The target is ribonuclease VapC from Gammaproteobacteria, the toxin half of a toxin-antitoxin pair; the chain shown may be one domain of it. The binder is a helical minibinder of 93 residues. Everything below is computed: a structure prediction model supplies both the poses and the verdicts, and no assay has tested them.

Target sequence: MILLDTHAWVRWLHPEISGKLPERLRSWLEAVDEPLAVSVISALEVAQLVKKGTLTLPLSLPDWFDAALTESAIECLALTPGLLHASTLLPDIHKDPADRIIIATAQARNARLVTVDETIQTYPDLRTVWSL
Starting binder sequence: SREAKMQNKLIRELFQLFNIARRIGADPGGPQAPADKAKMLAVYREYSELRKKFKSLGLSPAFLEKLDYFTDRFLKANPSLRKLFEDSDRIVN

Backbone model:
Amino acid sequence: MILLDTHAWVRWLHPEISGKLPERLRSWLEAVDEPLAVSVISALEVAQLVKKGTLTLPLSLPDWFDAALTESAIECLALTPGLLHASTLLPDIHKDPADRIIIATAQARNARLVTVDETIQTYPDLRTVWSL
Amino acid sequence: SREAKMQNKLIRELFQLFNIARRIGADPGGPQAPADKAKMLAVYREYSELRKKFKSLGLSPAFLEKLDYFTDRFLKANPSLRKLFEDSDRIVN
């Protein structure tokens, strides 16, 4: 399973809005024979960016979620109390609750996390992908 | 799966066309300027080819209906572009 962080998900779908992913990473995502997924917490982060006006999308947010998840064949991973508890137990390397939830999700699912964040890349028991 | 990869690629291509079209509506002089009509026709020709890809791939009959649905939702969110889109459709079809 390949888990996209919020930033990688938006750049994967909207390179003209948020900038392209690096060419080798984009080619790898096109070729990888594994499911793509995001955490539902990334949907919250997108909603917050749209509300702030820092992200403008070509569809209303409900219609965008339909296109960007189900119709894009990207799994939306639900939260559980156990997963949220696990996120609080992570080393205090990264402080953002949403990013900690994404990290814990990747660990629990044995997923490779696509992230540019060098701080997240330092977590133990986490496989990350960015520099190919 | 190959089907999942193709669905993802088609949606990314559709989003790219929507983002290009949305910038046309932001041009000075409004979306009815002759240059905007030419730009929208170019985008519509790419959209028409994308629609043929959706149809030809046999992934799901419902997936072509989803393209038409998202296109209508895009034009509802960007009502100033609807006339340009419909005019381009009449030219191509």

The site on the target combines helices, loops and a short strand. One side holds Trp12, Leu13, His14, Glu16 and Ile17, with Glu30 to Asp33 nearby. The other is a helix from Asp63 to Ser72, flanked by the loop Thr56 to Leu59 and the strand residues Ala73 and Ile74. It is a mixed surface, greasy in places and dotted with acids. The binder meets it mainly with helices 1 and 3. Each candidate below carries one or more mutations and is compared with the incumbent, the best design so far.

## Candidate 1: positions 5 and 63

This candidate has serine in place of Lys5 on helix 1 and leucine in place of Phe63 on helix 3. Predicted binding is unchanged, and the incumbent stays. In the incumbent, the binder's Lys5 hydrogen-bonds to the backbone of the target's Leu29 and Val32, while Phe63 lies against Glu71. Ser5 finds the backbone of Glu30 instead, and Leu63 only grazes Glu71. Both positions probably sit at the edge of the interface, where a shorter side chain costs little.

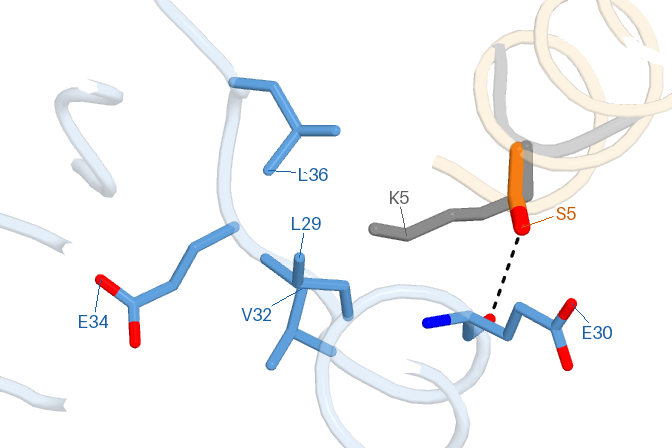
Serine in place of Lys5, near the target's Leu29, Glu30 and Val32; the old side chain is gray, the new one orange and the target's residues blue. Throughout, dashed lines are the polar contacts of just the one model drawn; some don't hold up in repeat predictions, and the text doesn't count them.

## Candidate 2: positions 12, 15 and 74

Here valine replaces both Arg12 and Phe15 on helix 1, and methionine replaces Phe74 on helix 3. The combination is computed to be strongly unfavorable, so the incumbent stays. Arg12 had touched the target's Trp12 and Leu13 and formed a salt bridge with Glu30. Phe15 had filled the space among Leu13, His14, Trp64 and Ala67, and Phe74 had met Pro58. The model does not place this variant reliably, so its new contacts cannot be read. Valine is smaller than either residue it replaces and has no charge for Glu30, which may be part of the problem.

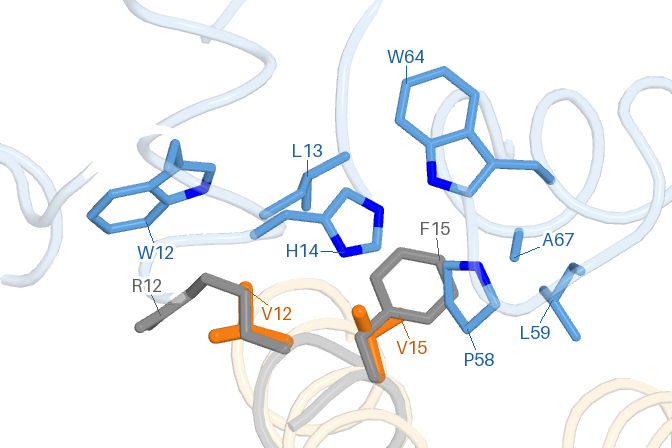
Valine in place of Arg12 and of Phe15, near the target's Trp12, Leu13, His14, Trp64 and Ala67.

## Candidate 3: positions 22 and 73

Leucine stands in place of Arg22 on helix 1, and serine in place of Arg73 on helix 3. Nothing much happens to predicted binding, and the incumbent is kept. Arg22 had hydrogen-bonded to the backbone of the target's Thr56; Leu22 rests on Pro58 instead. Arg73 had paired with Asp63 through a salt bridge, and Ser73 keeps a hydrogen bond to that same acid. Each loss seems to be offset by a new contact suited to the new side chain.

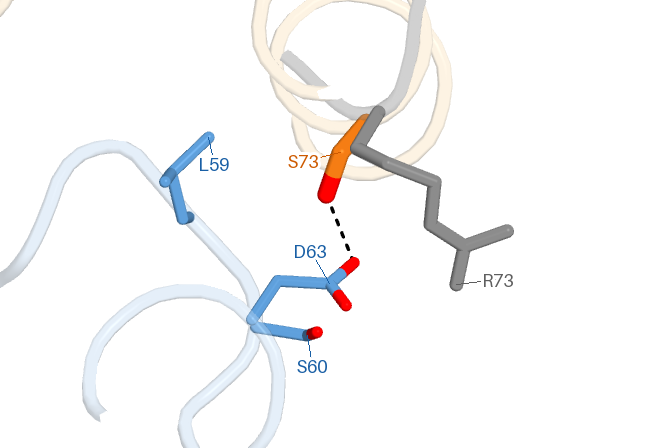
Serine in place of Arg73, near the target's Leu59, Ser60 and Asp63.

## Candidate 4: positions 18 and 63

The mutations are tryptophan in place of Phe18 on helix 1 and asparagine in place of Phe63 on helix 3. The modelled interaction gets weaker, and the incumbent remains. Trp18 still rests on the target's Pro58, as Phe18 did, whereas Asn63 loses touch with Glu71. Yet Leu63 had nearly lost that contact too, without a penalty, so the contacts do not show which mutation does the harm.

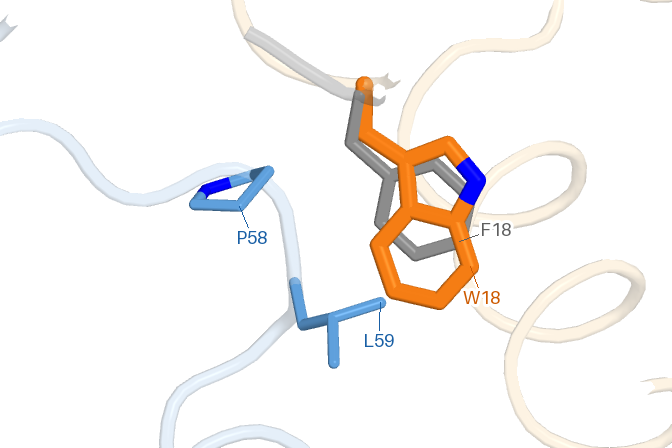
Tryptophan in place of Phe18, near the target's Pro58 and Leu59.

## Candidate 5: positions 8 and 22

Arginine takes the place of Asn8 on helix 1, again with leucine in place of Arg22. The result is level with the incumbent, which is retained. Asn8 had hydrogen-bonded to the target's Trp12 and to the backbone of Ser72. Arg8 gives up Trp12, reaches Leu36, Ser72 and Ile74, and hydrogen-bonds to the backbone of Ala73. Leu22 again settles on Pro58. Arginine's length probably lets it find replacement contacts.

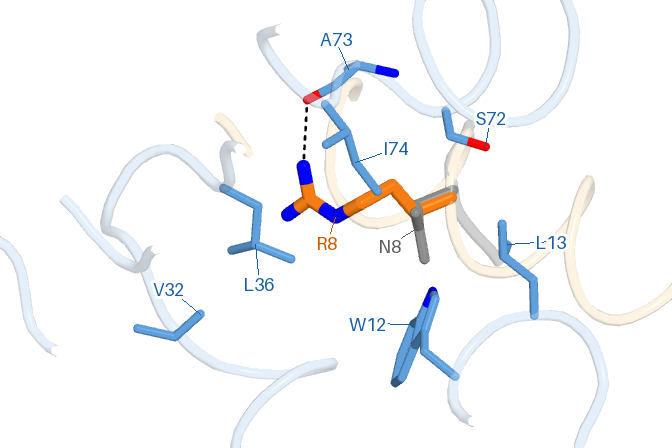
Arginine in place of Asn8, near the target's Trp12, Leu36, Ser72, Ala73 and Ile74.

## Candidate 6: position 19

A single mutation, aspartate in place of Asn19 on helix 1, is predicted to boost binding. This candidate becomes the incumbent, so Asp19 is carried forward. Asn19 had hydrogen-bonded to the target's His14 and touched Ile17 and Pro58. Asp19 keeps the bond to His14 and the contact with Ile17, but trades Pro58 for Glu16. The two side chains are nearly the same size, so the difference is mostly charge; a negative group may suit His14, which can carry a positive charge, even with Glu16 close by.

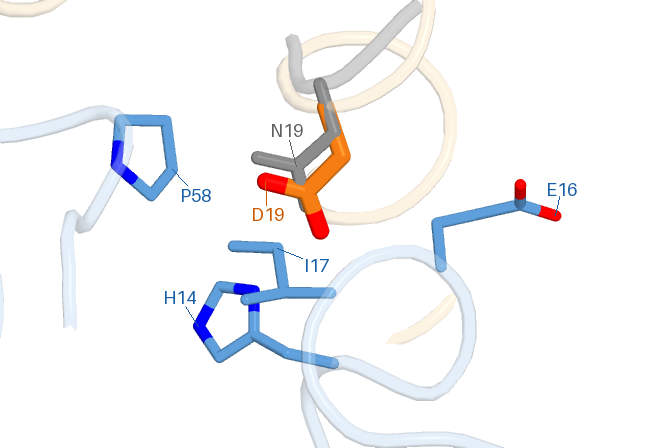
Aspartate in place of Asn19, near the target's His14, Glu16, Ile17 and Pro58.

## Candidate 7: position 33

Valine in place of Ala33, on helix 2, leaves predicted binding unchanged. The incumbent stays as it is. Neither side chain touches the target, so a small increase in size here has little to act on.

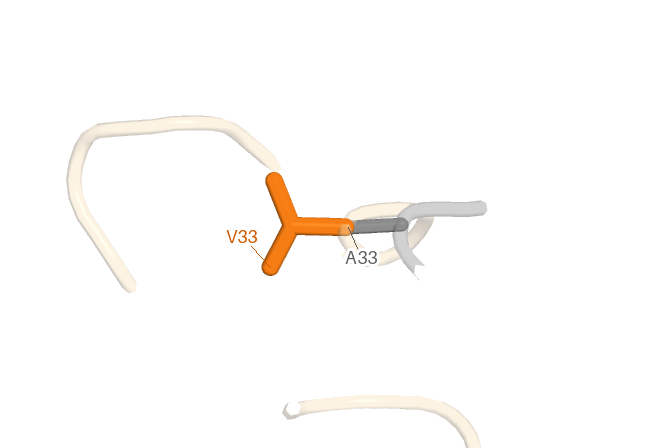
Valine in place of Ala33, with no target residue close enough to be drawn.

## Candidate 8: positions 8 and 12

Lysine replaces Asn8 and methionine replaces Arg12, both on helix 1. This pair is expected to reduce affinity by a wide margin, and the incumbent holds. Lys8 loses both of Asn8's hydrogen bonds, to the target's Trp12 and the backbone of Ser72, and lies near Leu36 and Ser72. Met12 still covers Trp12 and Leu13 but has no charge to offer Glu30. That lost salt bridge may matter, though the two mutations cannot be separated.

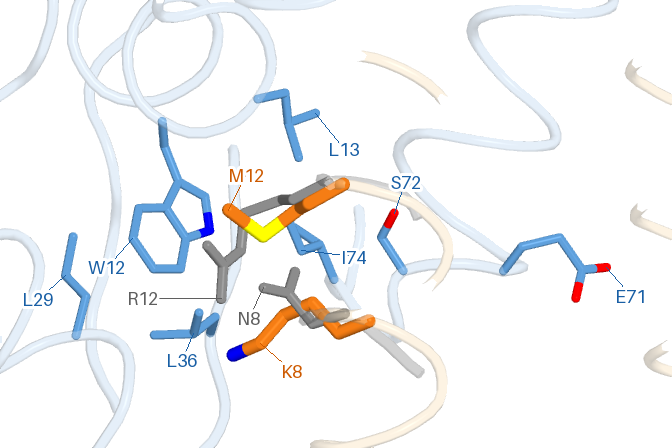
Lysine in place of Asn8 and methionine in place of Arg12, near the target's Trp12, Leu13, Leu36 and Ser72.

## Candidate 9: positions 5, 12 and 18

Three helix 1 mutations come together: leucine in place of Lys5, aspartate in place of Arg12 and histidine in place of Phe18. Predicted binding is sharply reduced, leaving the incumbent in place. The incumbent's Lys5 hydrogen-bonds to the backbone of the target's Ala31 and Val32, Arg12 pairs with Glu30, and Phe18 covers Pro58. No dependable placement emerges for the variant, so what replaces these contacts is unknown. One likely contributor is Asp12, which would set a negative charge where the partner is Glu30.

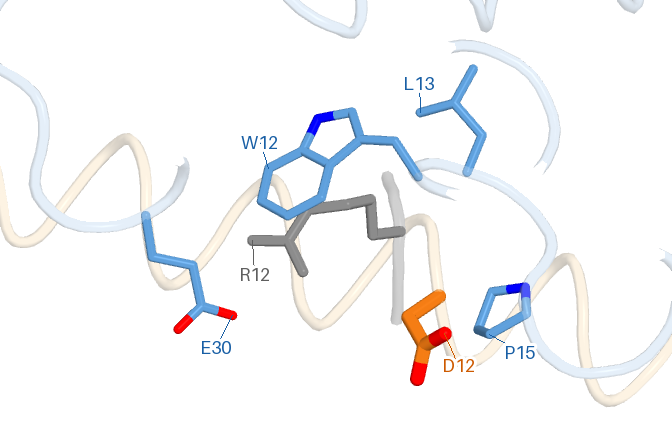
Aspartate in place of Arg12, laid onto the earlier design's pose, near the target's Trp12, Leu13, Pro15 and Glu30.

## Candidate 10: positions 8 and 70

Tyrosine goes in at two places, replacing Asn8 on helix 1 and Phe70 on helix 3. The modelled interaction gets stronger, and both mutations pass into the new incumbent. Tyr8 gives up Asn8's hydrogen bonds to Trp12 and Ser72 and lies against the target's Leu36 and Ile74. Tyr70 keeps Phe70's contacts with Asp66, Ala67 and Glu71, adds Leu59, and hydrogen-bonds to Asp66 and to the backbone of Ala67. Tyrosine keeps the aromatic ring and adds a polar group, which plausibly helps at position 70, but the pair was changed together.

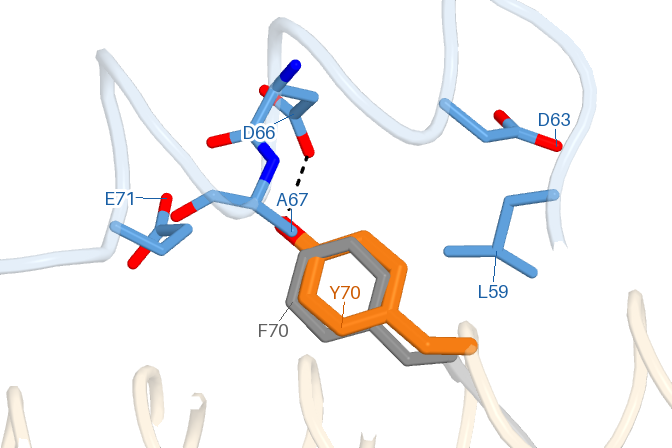
Tyrosine in place of Phe70, near the target's Leu59, Asp63, Asp66, Ala67 and Glu71.

## Candidate 11: positions 12, 20 and 70

This one has phenylalanine in place of Arg12 and threonine in place of Ile20, both on helix 1, with phenylalanine in place of Tyr70 on helix 3. It is computed to be unfavorable, and the incumbent stands. Phe12 touches the target's Leu13, Pro15 and Arg26 but loses Trp12 and the salt bridge with Glu30. Thr20 no longer reaches Glu16. Phe70 drops Leu59 and both hydrogen bonds, as expected without the hydroxyl. Any of these losses could contribute.

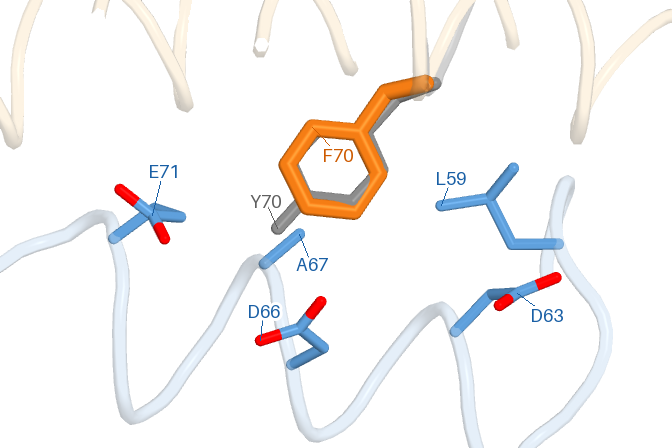
Phenylalanine in place of Tyr70, near the target's Leu59, Asp63, Asp66, Ala67 and Glu71.

## Candidate 12: position 18

Methionine in place of Phe18, on its own, makes no real difference to predicted binding, so the incumbent is not replaced. Both side chains cover the target's Pro58 and Leu59. Met18 is also large and nonpolar, which is probably enough for this patch.

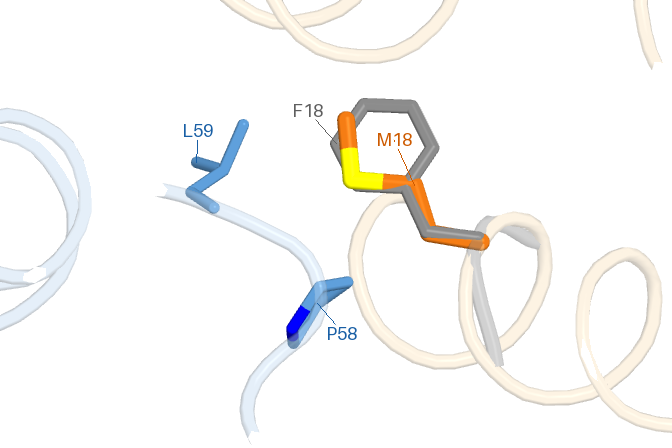
Methionine in place of Phe18, near the target's Pro58 and Leu59.

## Candidate 13: positions 15 and 18

Glutamate replaces Phe15 and leucine replaces Phe18, neighbors on the same face of helix 1. Affinity is expected to fall heavily, and the incumbent is unchanged. Phe15 sits among the target's Leu13, His14, Trp64 and Ala67, and Phe18 on Pro58 and Leu59. The variant's pose is too uncertain to show new contacts. A charged Glu15 fits poorly with largely nonpolar surroundings, which is the likelier trouble.

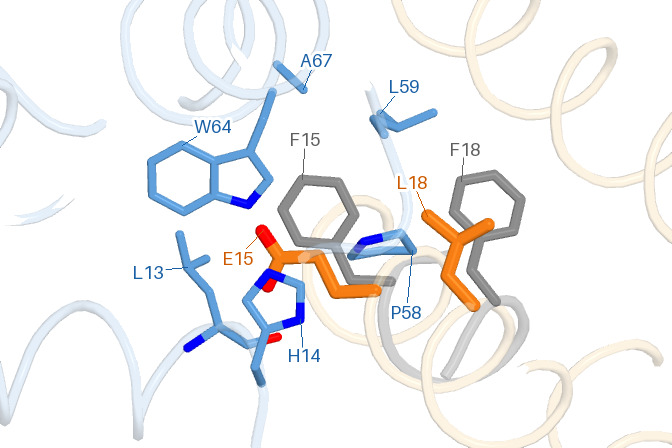
Glutamate in place of Phe15 and leucine in place of Phe18, laid onto the earlier design's pose, near the target's Leu13, His14, Pro58, Leu59, Trp64 and Ala67.

## Candidate 14: positions 12, 15 and 74

Histidine takes the place of Arg12, valine of Phe15, and leucine of Phe74. Together they are predicted to diminish binding severely; the incumbent survives. His12 hydrogen-bonds to the target's Arg26 and touches Leu13 and Pro15, but loses Trp12 and the salt bridge with Glu30. Val15 keeps only His14 of Phe15's four partners. Leu74 still meets Pro58 and adds Leu59, so the visible losses lie at positions 12 and 15. Valine is probably too small to fill phenylalanine's space.

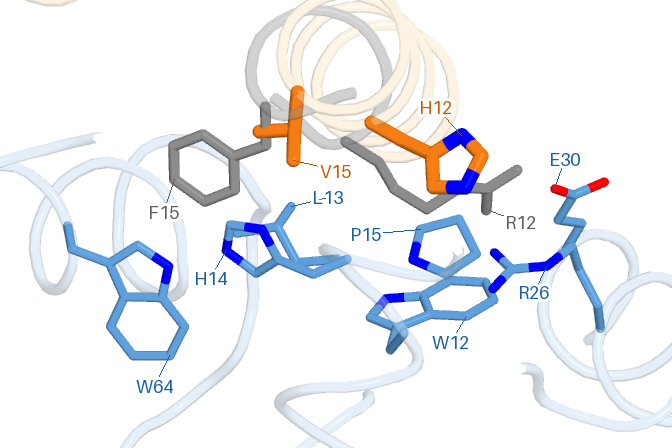
Histidine in place of Arg12 and valine in place of Phe15, near the target's Trp12, Leu13, His14, Arg26, Glu30 and Trp64.

## Candidate 15: positions 8, 15 and 23

All on helix 1, the mutations are isoleucine in place of Tyr8, histidine in place of Phe15 and histidine in place of Arg23. The modelled interaction becomes much weaker, and the incumbent stays. Ile8 is well surrounded, touching the target's Trp12, Leu36, Ala73 and Ile74. His15 hydrogen-bonds to His14 and keeps Trp64 but loses Leu13 and Ala67, while His23 gives up Arg23's salt bridge with Glu16. A more polar ring at position 15 may be a poor match for its nonpolar neighbors.

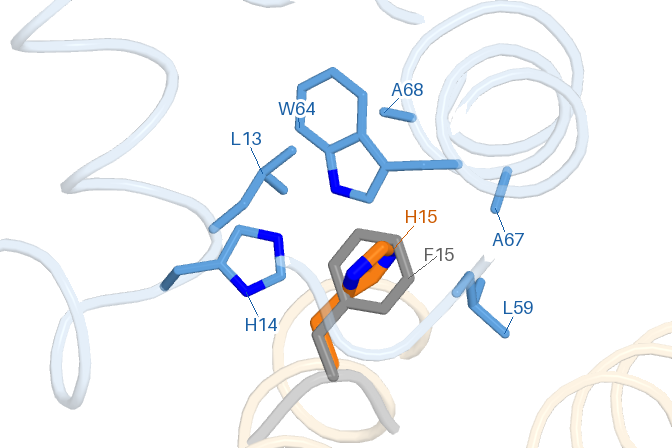
Histidine in place of Phe15, near the target's Leu13, His14, Trp64 and Ala67.

## Candidate 16: positions 8 and 20

Isoleucine again replaces Tyr8, now with glycine in place of Ile20 on helix 1. Binding is predicted to suffer badly, and the incumbent carries on. Ile8 touches the target's Trp12, Ala73 and Ile74, a respectable set of contacts. Gly20, lacking a side chain, cannot reach Glu16 as Ile20 did. These local changes look modest beside the size of the drop, and the contacts do not fully explain it.

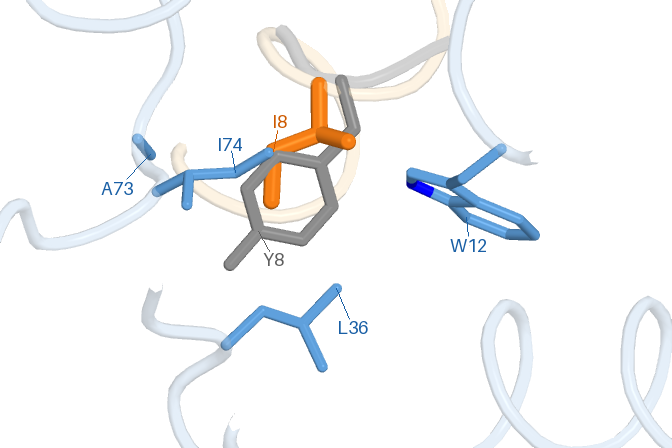
Isoleucine in place of Tyr8, near the target's Trp12, Leu36, Ala73 and Ile74.

## Candidate 17: positions 8, 18 and 88

Asparagine returns in place of Tyr8, methionine replaces Phe18, and asparagine replaces Ser88 on helix 4. Predicted binding is improved, and all three mutations enter the new incumbent. Asn8 regains its hydrogen bonds to the target's Trp12 and the backbone of Ser72, at the cost of Leu36 and Ile74. Met18 covers Pro58 and Leu59 as before, and position 88 touches nothing on the target either way. Since Met18 alone made no difference, the restored polar contacts at position 8 are a plausible source of the gain, though Asn88 cannot be excluded.

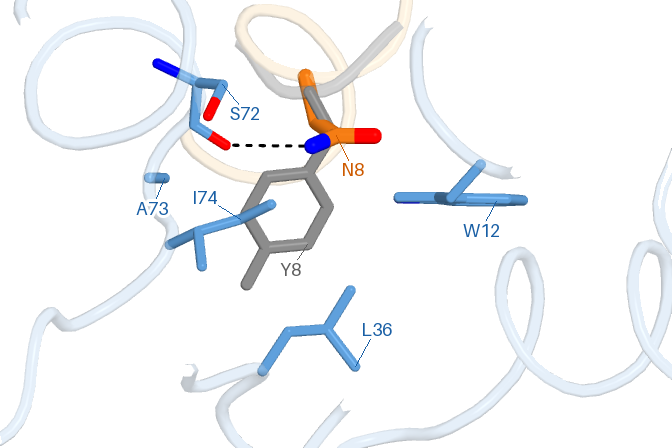
Asparagine in place of Tyr8, near the target's Trp12, Leu36, Ser72, Ala73 and Ile74.

## Candidate 18: positions 11, 63 and 73

Leucine replaces Ile11 on helix 1, while glycine replaces Phe63 and tryptophan replaces Arg73 on helix 3. The set is computed to be highly unfavorable, and the incumbent is kept. Leu11 holds on to the target's Ala67 and Ser72 but loses Glu71, and Gly63 loses Glu71 as well. Trp73 swaps the salt bridge with Asp63 for contact with Leu59. Losing a polar partner for Asp63 may hurt, since Ser73, which kept one, was tolerated; the three effects remain entangled.

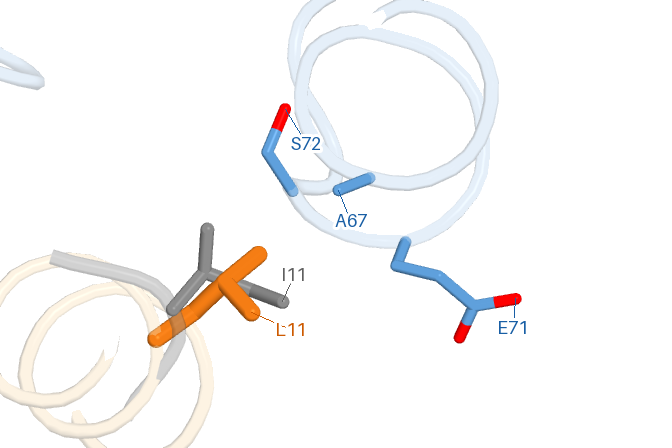
Leucine in place of Ile11, near the target's Ala67, Glu71 and Ser72.

## The best design

The best design overall is the incumbent set by candidate 17. It differs from the start by Met18, Asp19, Tyr70 and Asn88, and its predicted binding is much improved.

Final binder sequence: SREAKMQNKLIRELFQLMDIARRIGADPGGPQAPADKAKMLAVYREYSELRKKFKSLGLSPAFLEKLDYYTDRFLKANPSLRKLFEDNDRIVN

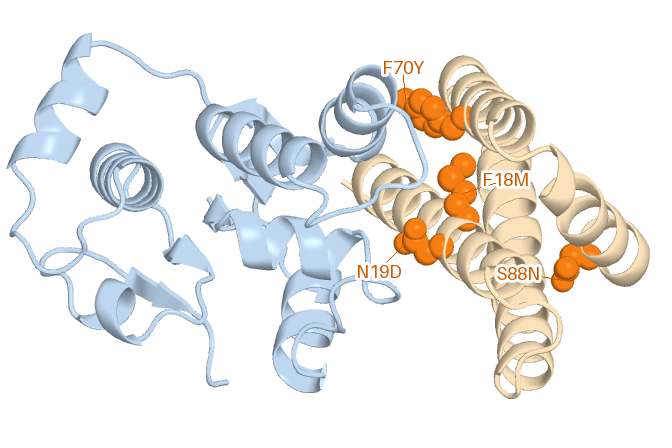
The whole final complex, with the target in pale blue, the binder in pale orange and the side chains that differ from the start as orange spheres.

## What this target wants from a binder

The predictions favor a helix 1 that alternates greasy and polar contacts. At position 15, a large nonpolar aromatic suits the space among the target's Leu13, His14, Trp64 and Ala67; valine, glutamate and histidine all appear in candidates that fare far worse, though never alone. At position 12, arginine serves Trp12, Leu13 and Glu30 together, and every replacement comes with a loss, again always in company. Position 18 needs nonpolar bulk over Pro58 and Leu59, and methionine does as well as phenylalanine.

Polar side chains matter where the target offers partners. Aspartate at position 19, facing His14, is the one gain seen from a single mutation. Asparagine at position 8 looks well matched to Trp12 and the backbone of Ser72; arginine is tolerated there, while isoleucine appears only in poor candidates. On helix 3, tyrosine at position 70 combines ring contacts with hydrogen bonds to Asp66 and Ala67, and position 73 seems to want a polar partner for Asp63.

There is more freedom at positions 5 and 22, where serine and leucine respectively are tolerated, and at position 33, which faces away from the target. The things to avoid are shrinking or charging position 15, removing the positive charge at position 12, and stacking several changes on helix 1 at once, which often coincides with a collapse in predicted binding.